The starting design is a 63-residue minibinder that lays its second helix across a mostly helical face of its target, a ubiquinol-cytochrome c chaperone domain-containing protein from Alphaproteobacteria. All structures and binding outcomes here are computed predictions, with no assay behind them.

Target sequence: MSKYIKQINTQEEILYNNILLLSRNKLFYTKFDLIDTFQNRILLIFIHISFIFIKIKQDNKDQMYKIFYQKMFDLIFNNIESNMREIGYGDSVINKNMRFLTKIFYNILLNCEKYKEMKVTAKNIFFNKYLEQNNIKNINNNKGIIEYFNEYVAFCFDLGSDSVLKGELKFNYK

Starting design: NEADRREVERVARQVREAIDILDALDDDPDATGAEDAANARRLYYLARELFVLSMSLDYVVRR

Predicted structure:
Amino acid sequence: MSKYIKQINTQEEILYNNILLLSRNKLFYTKFDLIDTFQNRILLIFIHISFIFIKIKQDNKDQMYKIFYQKMFDLIFNNIESNMREIGYGDSVINKNMRFLTKIFYNILLNCEKYKEMKVTAKNIFFNKYLEQNNIKNINNNKGIIEYFNEYVAFCFDLGSDSVLKGELKFNYK
Amino acid sequence: NEADRREVERVARQVREAIDILDALDDDPDATGAEDAANARRLYYLARELFVLSMSLDYVVRR
Repeated sequence: MSKYIKQINTQEEILYNNILLLSRNKLFYTKFDLIDTFQNRILLIFIHISFIFIKIKQDNKDQMYKIFYQKMFDLIFNNIESNMREIGYGDSVINKNMRFLTKIFYNILLNCEKYKEMKVTAKNIFFNKYLEQNNIKNINNNKGIIEYFNEYVAFCFDLGSDSVLKGELKFNYK
Repeated sequence: NEADRREVERVARQVREAIDILDALDDDPDATGAEDAANARRLYYLARELFVLSMSLDYVVRR
């Protein structure tokens, strides 16, 4: 009798994979003028998942969420490390980039926590700081990205807490 | 809770200090690959602890 292996994705893996799918939307590069770089891909993941973490934080509070946050942190950064190895980075470059990205993630999380209270000019500064664009003369033209994330944030805040933890993200941007 | 806020701020300062120290050490051409890996693991777990604390508490430390 053949041995069979049942693969079970954890809730954390399902959530992360759905964040990846949202973050990989070609719209960012074809309509929103982002340059398709490794760093832009990572920072889009950080922004998308930060709003999920903020939603969960607001809903809130016990030891089960502590373990969830640990697992999510490990999942995010283990995948980033693997991607750097796949593109050929050596250990020293990987270690330096991991420190940099860890700091950037924390800064993005802080900004995302304030995002709903930002005026359009502050949102534009936030996206200009972290996401590199092709259009040199229109550095303040983040209208598409801002509309996208305004809708995404509203979608996240309407989710039930159980749906968020299970990774049930059916967000569609037109 | 004020005690929780002070703990987040304390850990955040420790993480920032650890990052600054490790960045200075990265410029050391004599460092071995094993020492780099050990330092990176230590920083990773400190950063993870900071993240988990900041998500468990109402206050997030800024820099």

On the binder's second helix, Phe51 and Met55 sit against a largely aromatic patch, while Tyr44 and Arg48 reach the target's Asp74. Asp26 in the first helix pairs with target Arg99, and the C-terminal loop runs past target Lys57 and Leu110. Each mutant edits the binder and is compared with the working design, the best one so far.

Aspartate in place of Met55 is predicted to be strongly deleterious. Methionine rests against target Phe53, Lys57, Tyr69 and Leu109, whereas the mutant cannot be placed reliably. Burying a short, charged side chain in this greasy site is probably costly.

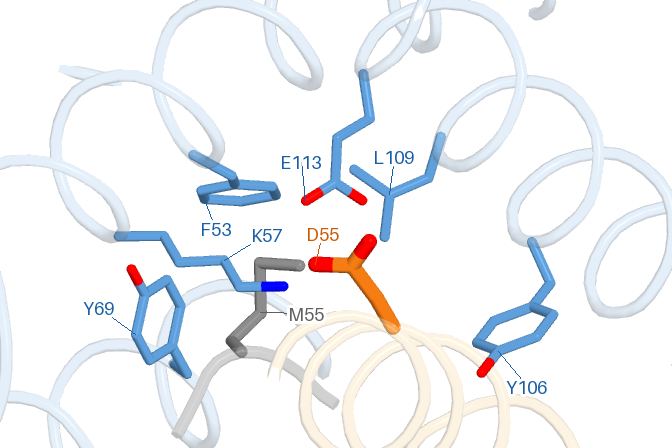
Aspartate (orange) in place of Met55 (gray), overlaid on the earlier pose, with target residues including Phe53, Tyr69 and Leu109 in blue. Here and below, any dashes link polar atoms that lie close in one sampled model; the text follows the consensus of the predictions, so the two can differ.

With arginine in place of Tyr44, the modelled interaction gets weaker. Tyrosine lies against target Phe73 and Phe77 and hydrogen-bonds to Asp74. The mutant's pose is uncertain, but a positive charge seems a poor substitute for the ring, even beside an acid.

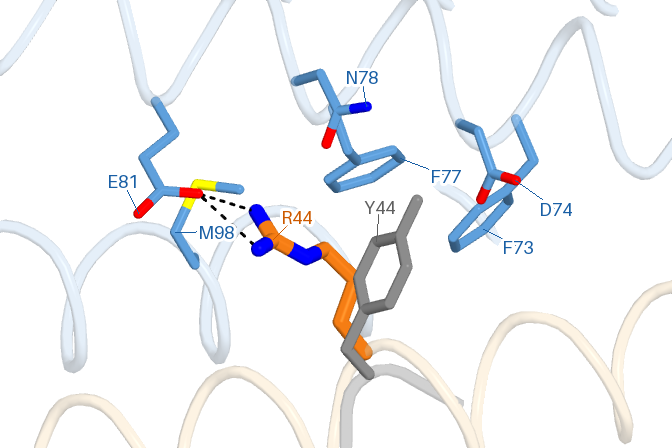
Arginine in place of Tyr44, near target Phe73, Asp74 and Phe77.

Tyrosine in place of Met55 is far inferior by the score. No dependable pose emerges, so the cause is inferred: the space between target Phe53, Tyr69 and Leu109 may suit a flexible nonpolar chain better than a rigid ring with a polar tip.

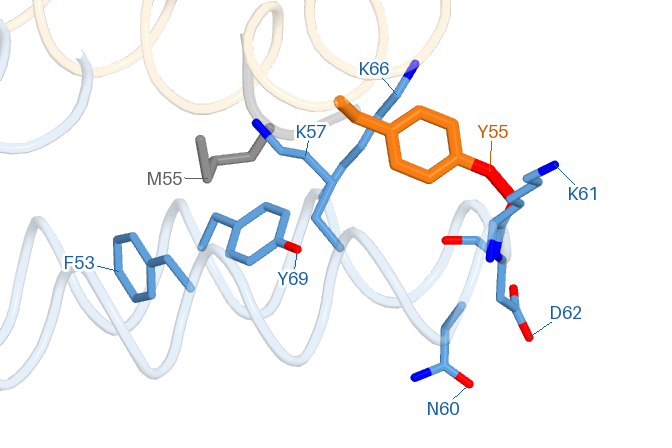
Tyrosine in place of Met55, with target Phe53, Lys57 and Tyr69.

Arginine in place of Phe51 is predicted to be very harmful. Phenylalanine nestles among target Phe53, Tyr69, Phe73, Phe105 and Leu109, a cluster that offers a charge little compensation. That may be why the mutant finds no convincing position.

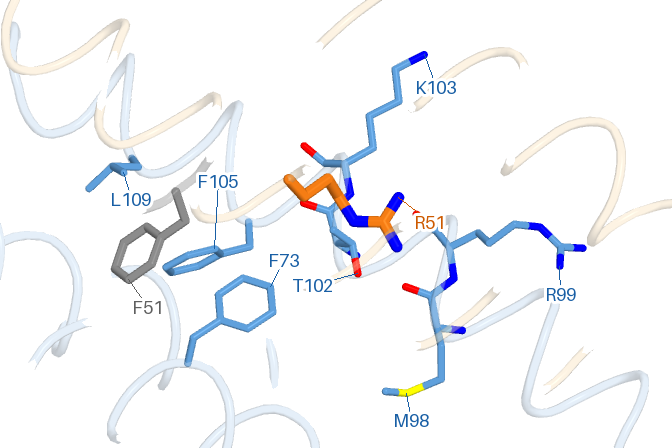
Arginine in place of Phe51, overlaid on the earlier pose beside target Phe73, Phe105 and Leu109.

With threonine in place of Leu57, the modelled interaction gets much stronger, and the edit enters the working design. Either residue, in the loop just past the second helix, makes a backbone hydrogen bond to target Lys57, so the contacts do not explain the gain.

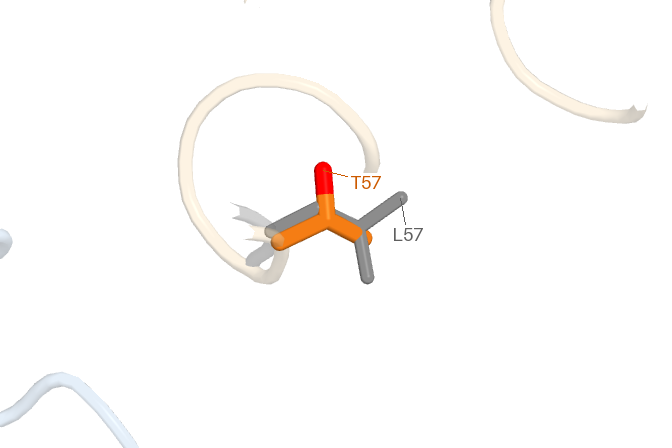
Threonine in place of Leu57, with no target residue near enough to show.

Arginine in place of Phe51, now alongside Thr57, is again far inferior by the score. Here the phenylalanine also touches target Tyr106 and forms a backbone hydrogen bond with it. The mutant has no trustworthy pose, suggesting that the loop edit cannot offset a charge in the cluster.

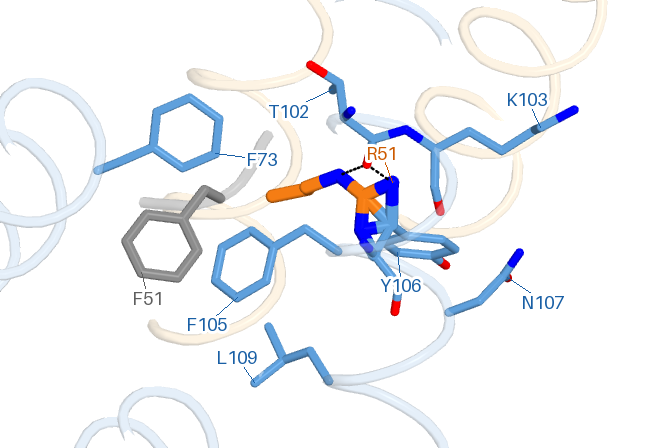
Arginine in place of Phe51, with target Phe73, Phe105, Tyr106 and Leu109.

Phenylalanine in place of Leu50 is predicted to be neutral, and leucine stays. Both side chains lean on target Tyr106 from the second helix, and the larger ring finds no additional partner.

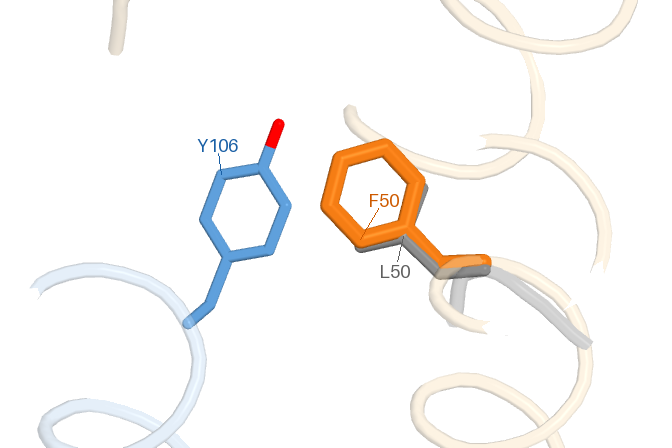
Phenylalanine in place of Leu50, beside target Tyr106.

Alanine in place of Val60 is predicted to be harmless, but is not adopted. In the loop, valine rests on target Leu110, while alanine only grazes it and Tyr106. A new backbone hydrogen bond from binder Val61 to target Tyr106 may make up the difference.

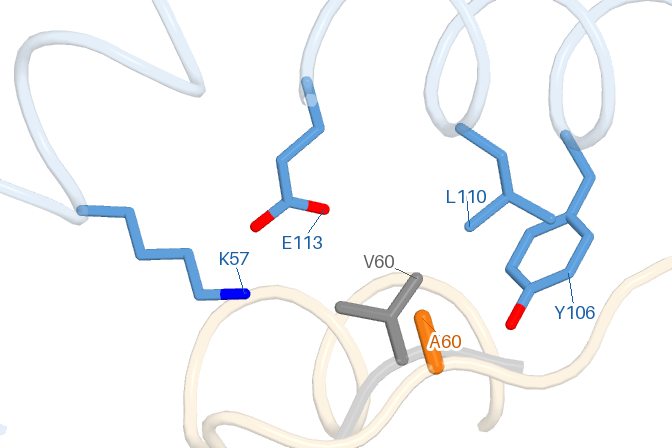
Alanine in place of Val60, near target Tyr106 and Leu110.

Methionine in place of Arg48 makes the modelled interaction much weaker. Arginine lies along target Gln70 and Phe73 and forms a salt bridge with Asp74. Methionine is long but uncharged, and the mutant cannot be positioned with confidence, which points to the importance of that bridge.

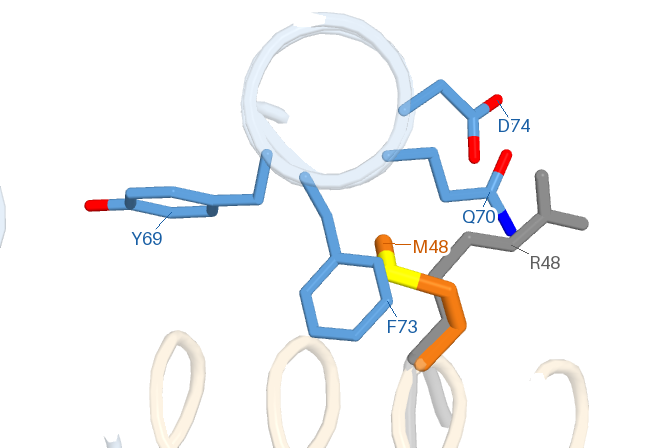
Methionine in place of Arg48, overlaid on the earlier pose with target Gln70, Phe73 and Asp74.

Valine in place of Leu22 leaves the modelled interaction about the same, so leucine is retained. The smaller side chain still reaches target Arg99 from the first helix, which is apparently enough.

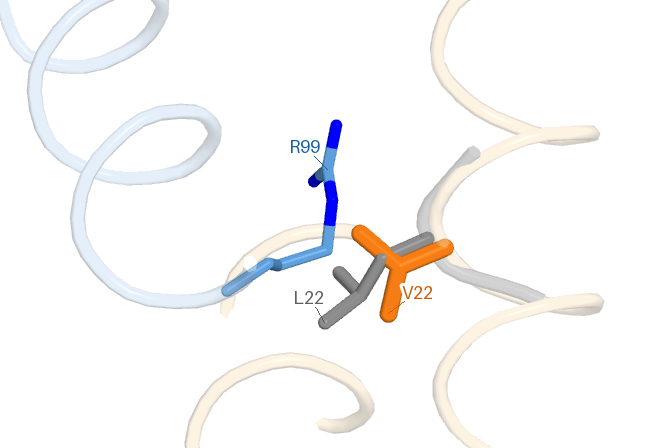
Valine in place of Leu22, beside target Arg99.

Histidine in place of Tyr44 is predicted to be beneficial and is carried forward. It gives up target Phe77 but keeps the contact with Phe73 and the hydrogen bond to Asp74. Elsewhere, binder Ala47 now meets target Phe73, and binder Asp58 forms a salt bridge with target Lys61. The smaller ring may let the helix settle more favorably.

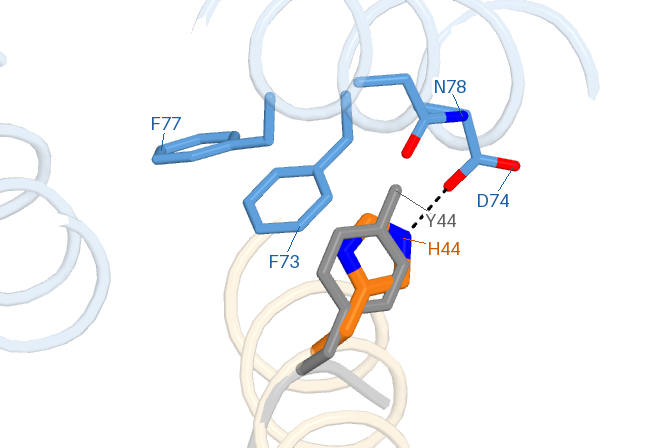
Histidine in place of Tyr44, with target Phe73, Asp74, Phe77 and Asn78.

Leucine in place of Arg48 is predicted to be severely deleterious. Like methionine, it yields no reliable pose and cannot pair with target Asp74. Nonpolar bulk alone appears insufficient here.

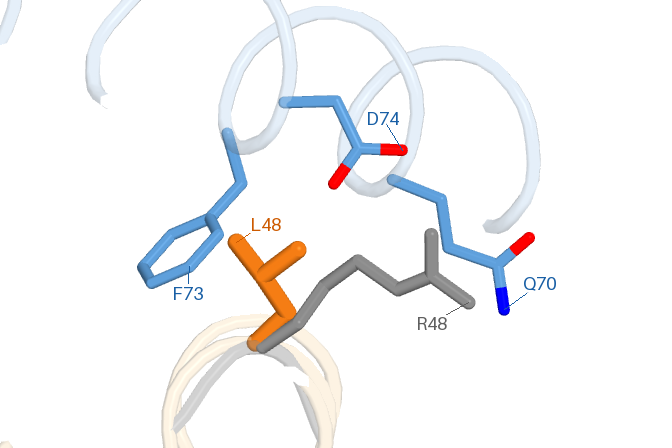
Leucine in place of Arg48, overlaid on the earlier pose near target Gln70, Phe73 and Asp74.

Valine in place of Phe51 is about level by the score, and phenylalanine remains. Valine still touches target Phe53, Phe73, Phe105 and Leu109, but not Tyr69 or Tyr106. Binder Ala47 loses its backbone hydrogen bond to target Tyr106, and binder Val52 leaves target Tyr69 and Gln70. Binder Ser54, however, now lies against Tyr106 and hydrogen-bonds to it, perhaps compensating. An aromatic ring seems dispensable if the side chain stays nonpolar.

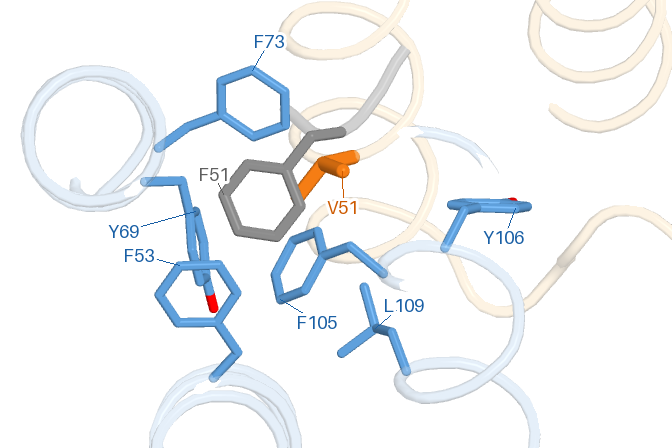
Valine in place of Phe51, among target Phe53, Phe73, Phe105 and Leu109.

Arginine in place of His44 is inferior by the score. It touches target Phe73 and Phe77, hydrogen-bonds to Asn78 and forms a salt bridge with Glu81, but lets go of Asp74. Those new partners apparently do not repay the loss of a bond that both tyrosine and histidine make.

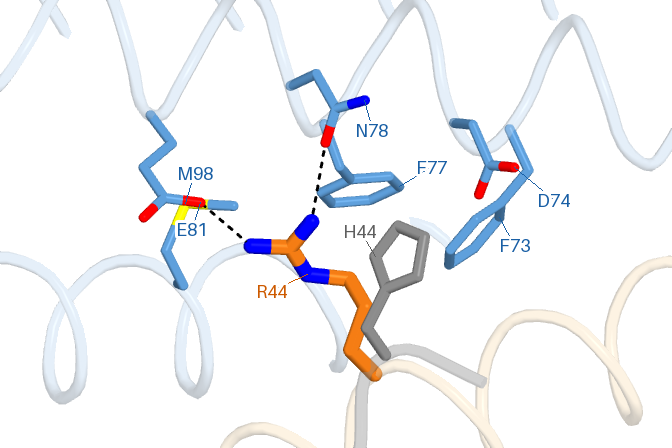
Arginine in place of His44, with target Asp74, Phe77, Asn78 and Glu81.

Valine in place of Arg63 is predicted to be helpful and joins the working design. The terminal arginine has no lasting contact, whereas valine settles against target Lys103 and Tyr106. Binder Val60 also gains target Leu109, although Phe51 stops packing against target Tyr106 and Val52 parts from target Tyr69 and Gln70. A nonpolar end may anchor the tail better than a positive charge near a lysine.

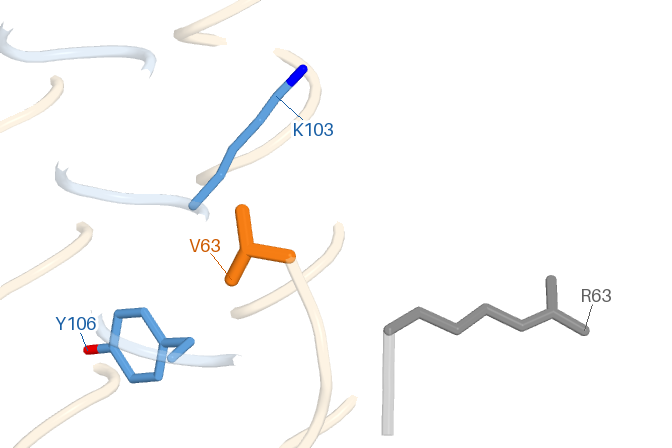
Valine in place of Arg63, with the earlier binder overlaid on the new pose beside target Lys103 and Tyr106.

With tyrosine in place of Phe51, the modelled interaction gets far weaker. The ring keeps its aromatic neighbors and the backbone bond persists, while packing shifts from target Leu109 to Tyr106. So modest a change hardly explains the drop, though burying the added hydroxyl is a plausible cost.

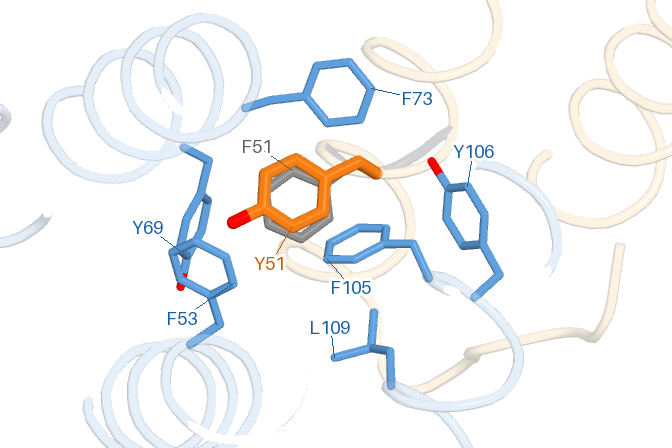
Tyrosine in place of Phe51, among target Phe53, Phe73, Tyr106 and Leu109.

Alanine in place of Asp36 is predicted to be neutral and is not kept. Early in the second helix, either residue merely brushes target Asn95, so little seems to be at stake.

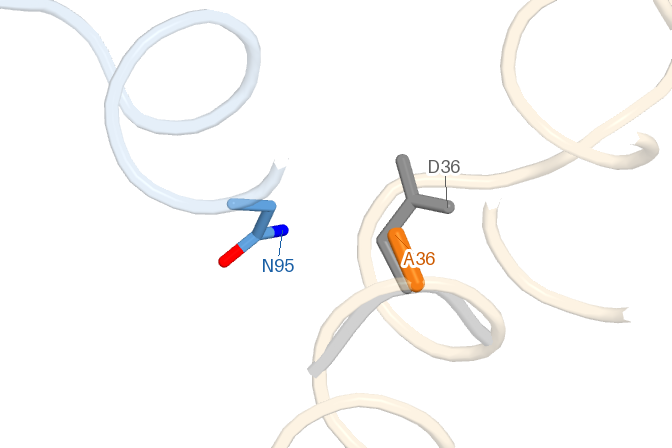
Alanine in place of Asp36, near target Asn95.

Tyrosine in place of Thr57 scores about the same, and threonine stays. Binder positions 54 and 57 both lose their backbone hydrogen bonds to target Lys57. In a possible trade, binder Asp58 comes against that lysine and Val52 regains target Tyr69 and Gln70.

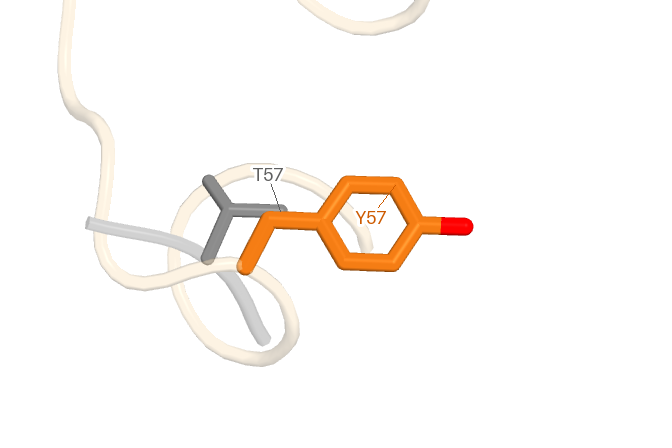
Tyrosine in place of Thr57, with no target residue within drawing range.

The best design overall carries His44, Thr57 and Val63. It is far superior to the start by the score, and its interface is predicted with confidence.

Final design: NEADRREVERVARQVREAIDILDALDDDPDATGAEDAANARRLHYLARELFVLSMSTDYVVRV

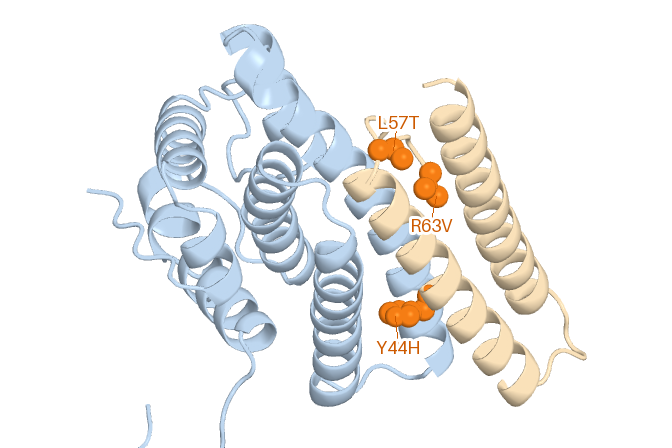
The whole final complex, with the target pale blue, the binder pale orange and side chains that differ from the start as orange spheres.

The predictions favor a nonpolar center against the target's Phe53, Tyr69, Phe73, Phe105 and Leu109. Binder position 51 accepts phenylalanine or valine, but fares badly with arginine or tyrosine, and position 55 strongly prefers methionine to aspartate or tyrosine. Beside that center, they favor engaging target Asp74 through arginine at 48 and a hydrogen-bonding ring at 44, with histidine ahead of tyrosine. Nonpolar replacements at 48 and arginine at 44 are best avoided.

In the binder's tail, the predictions favor threonine over leucine at 57, with tyrosine about as good as threonine, and valine over arginine at 63, next to target Lys103 and Tyr106. Binder positions 22, 36, 50 and 60 each tolerate the one alternative tried, with no clear predicted gain.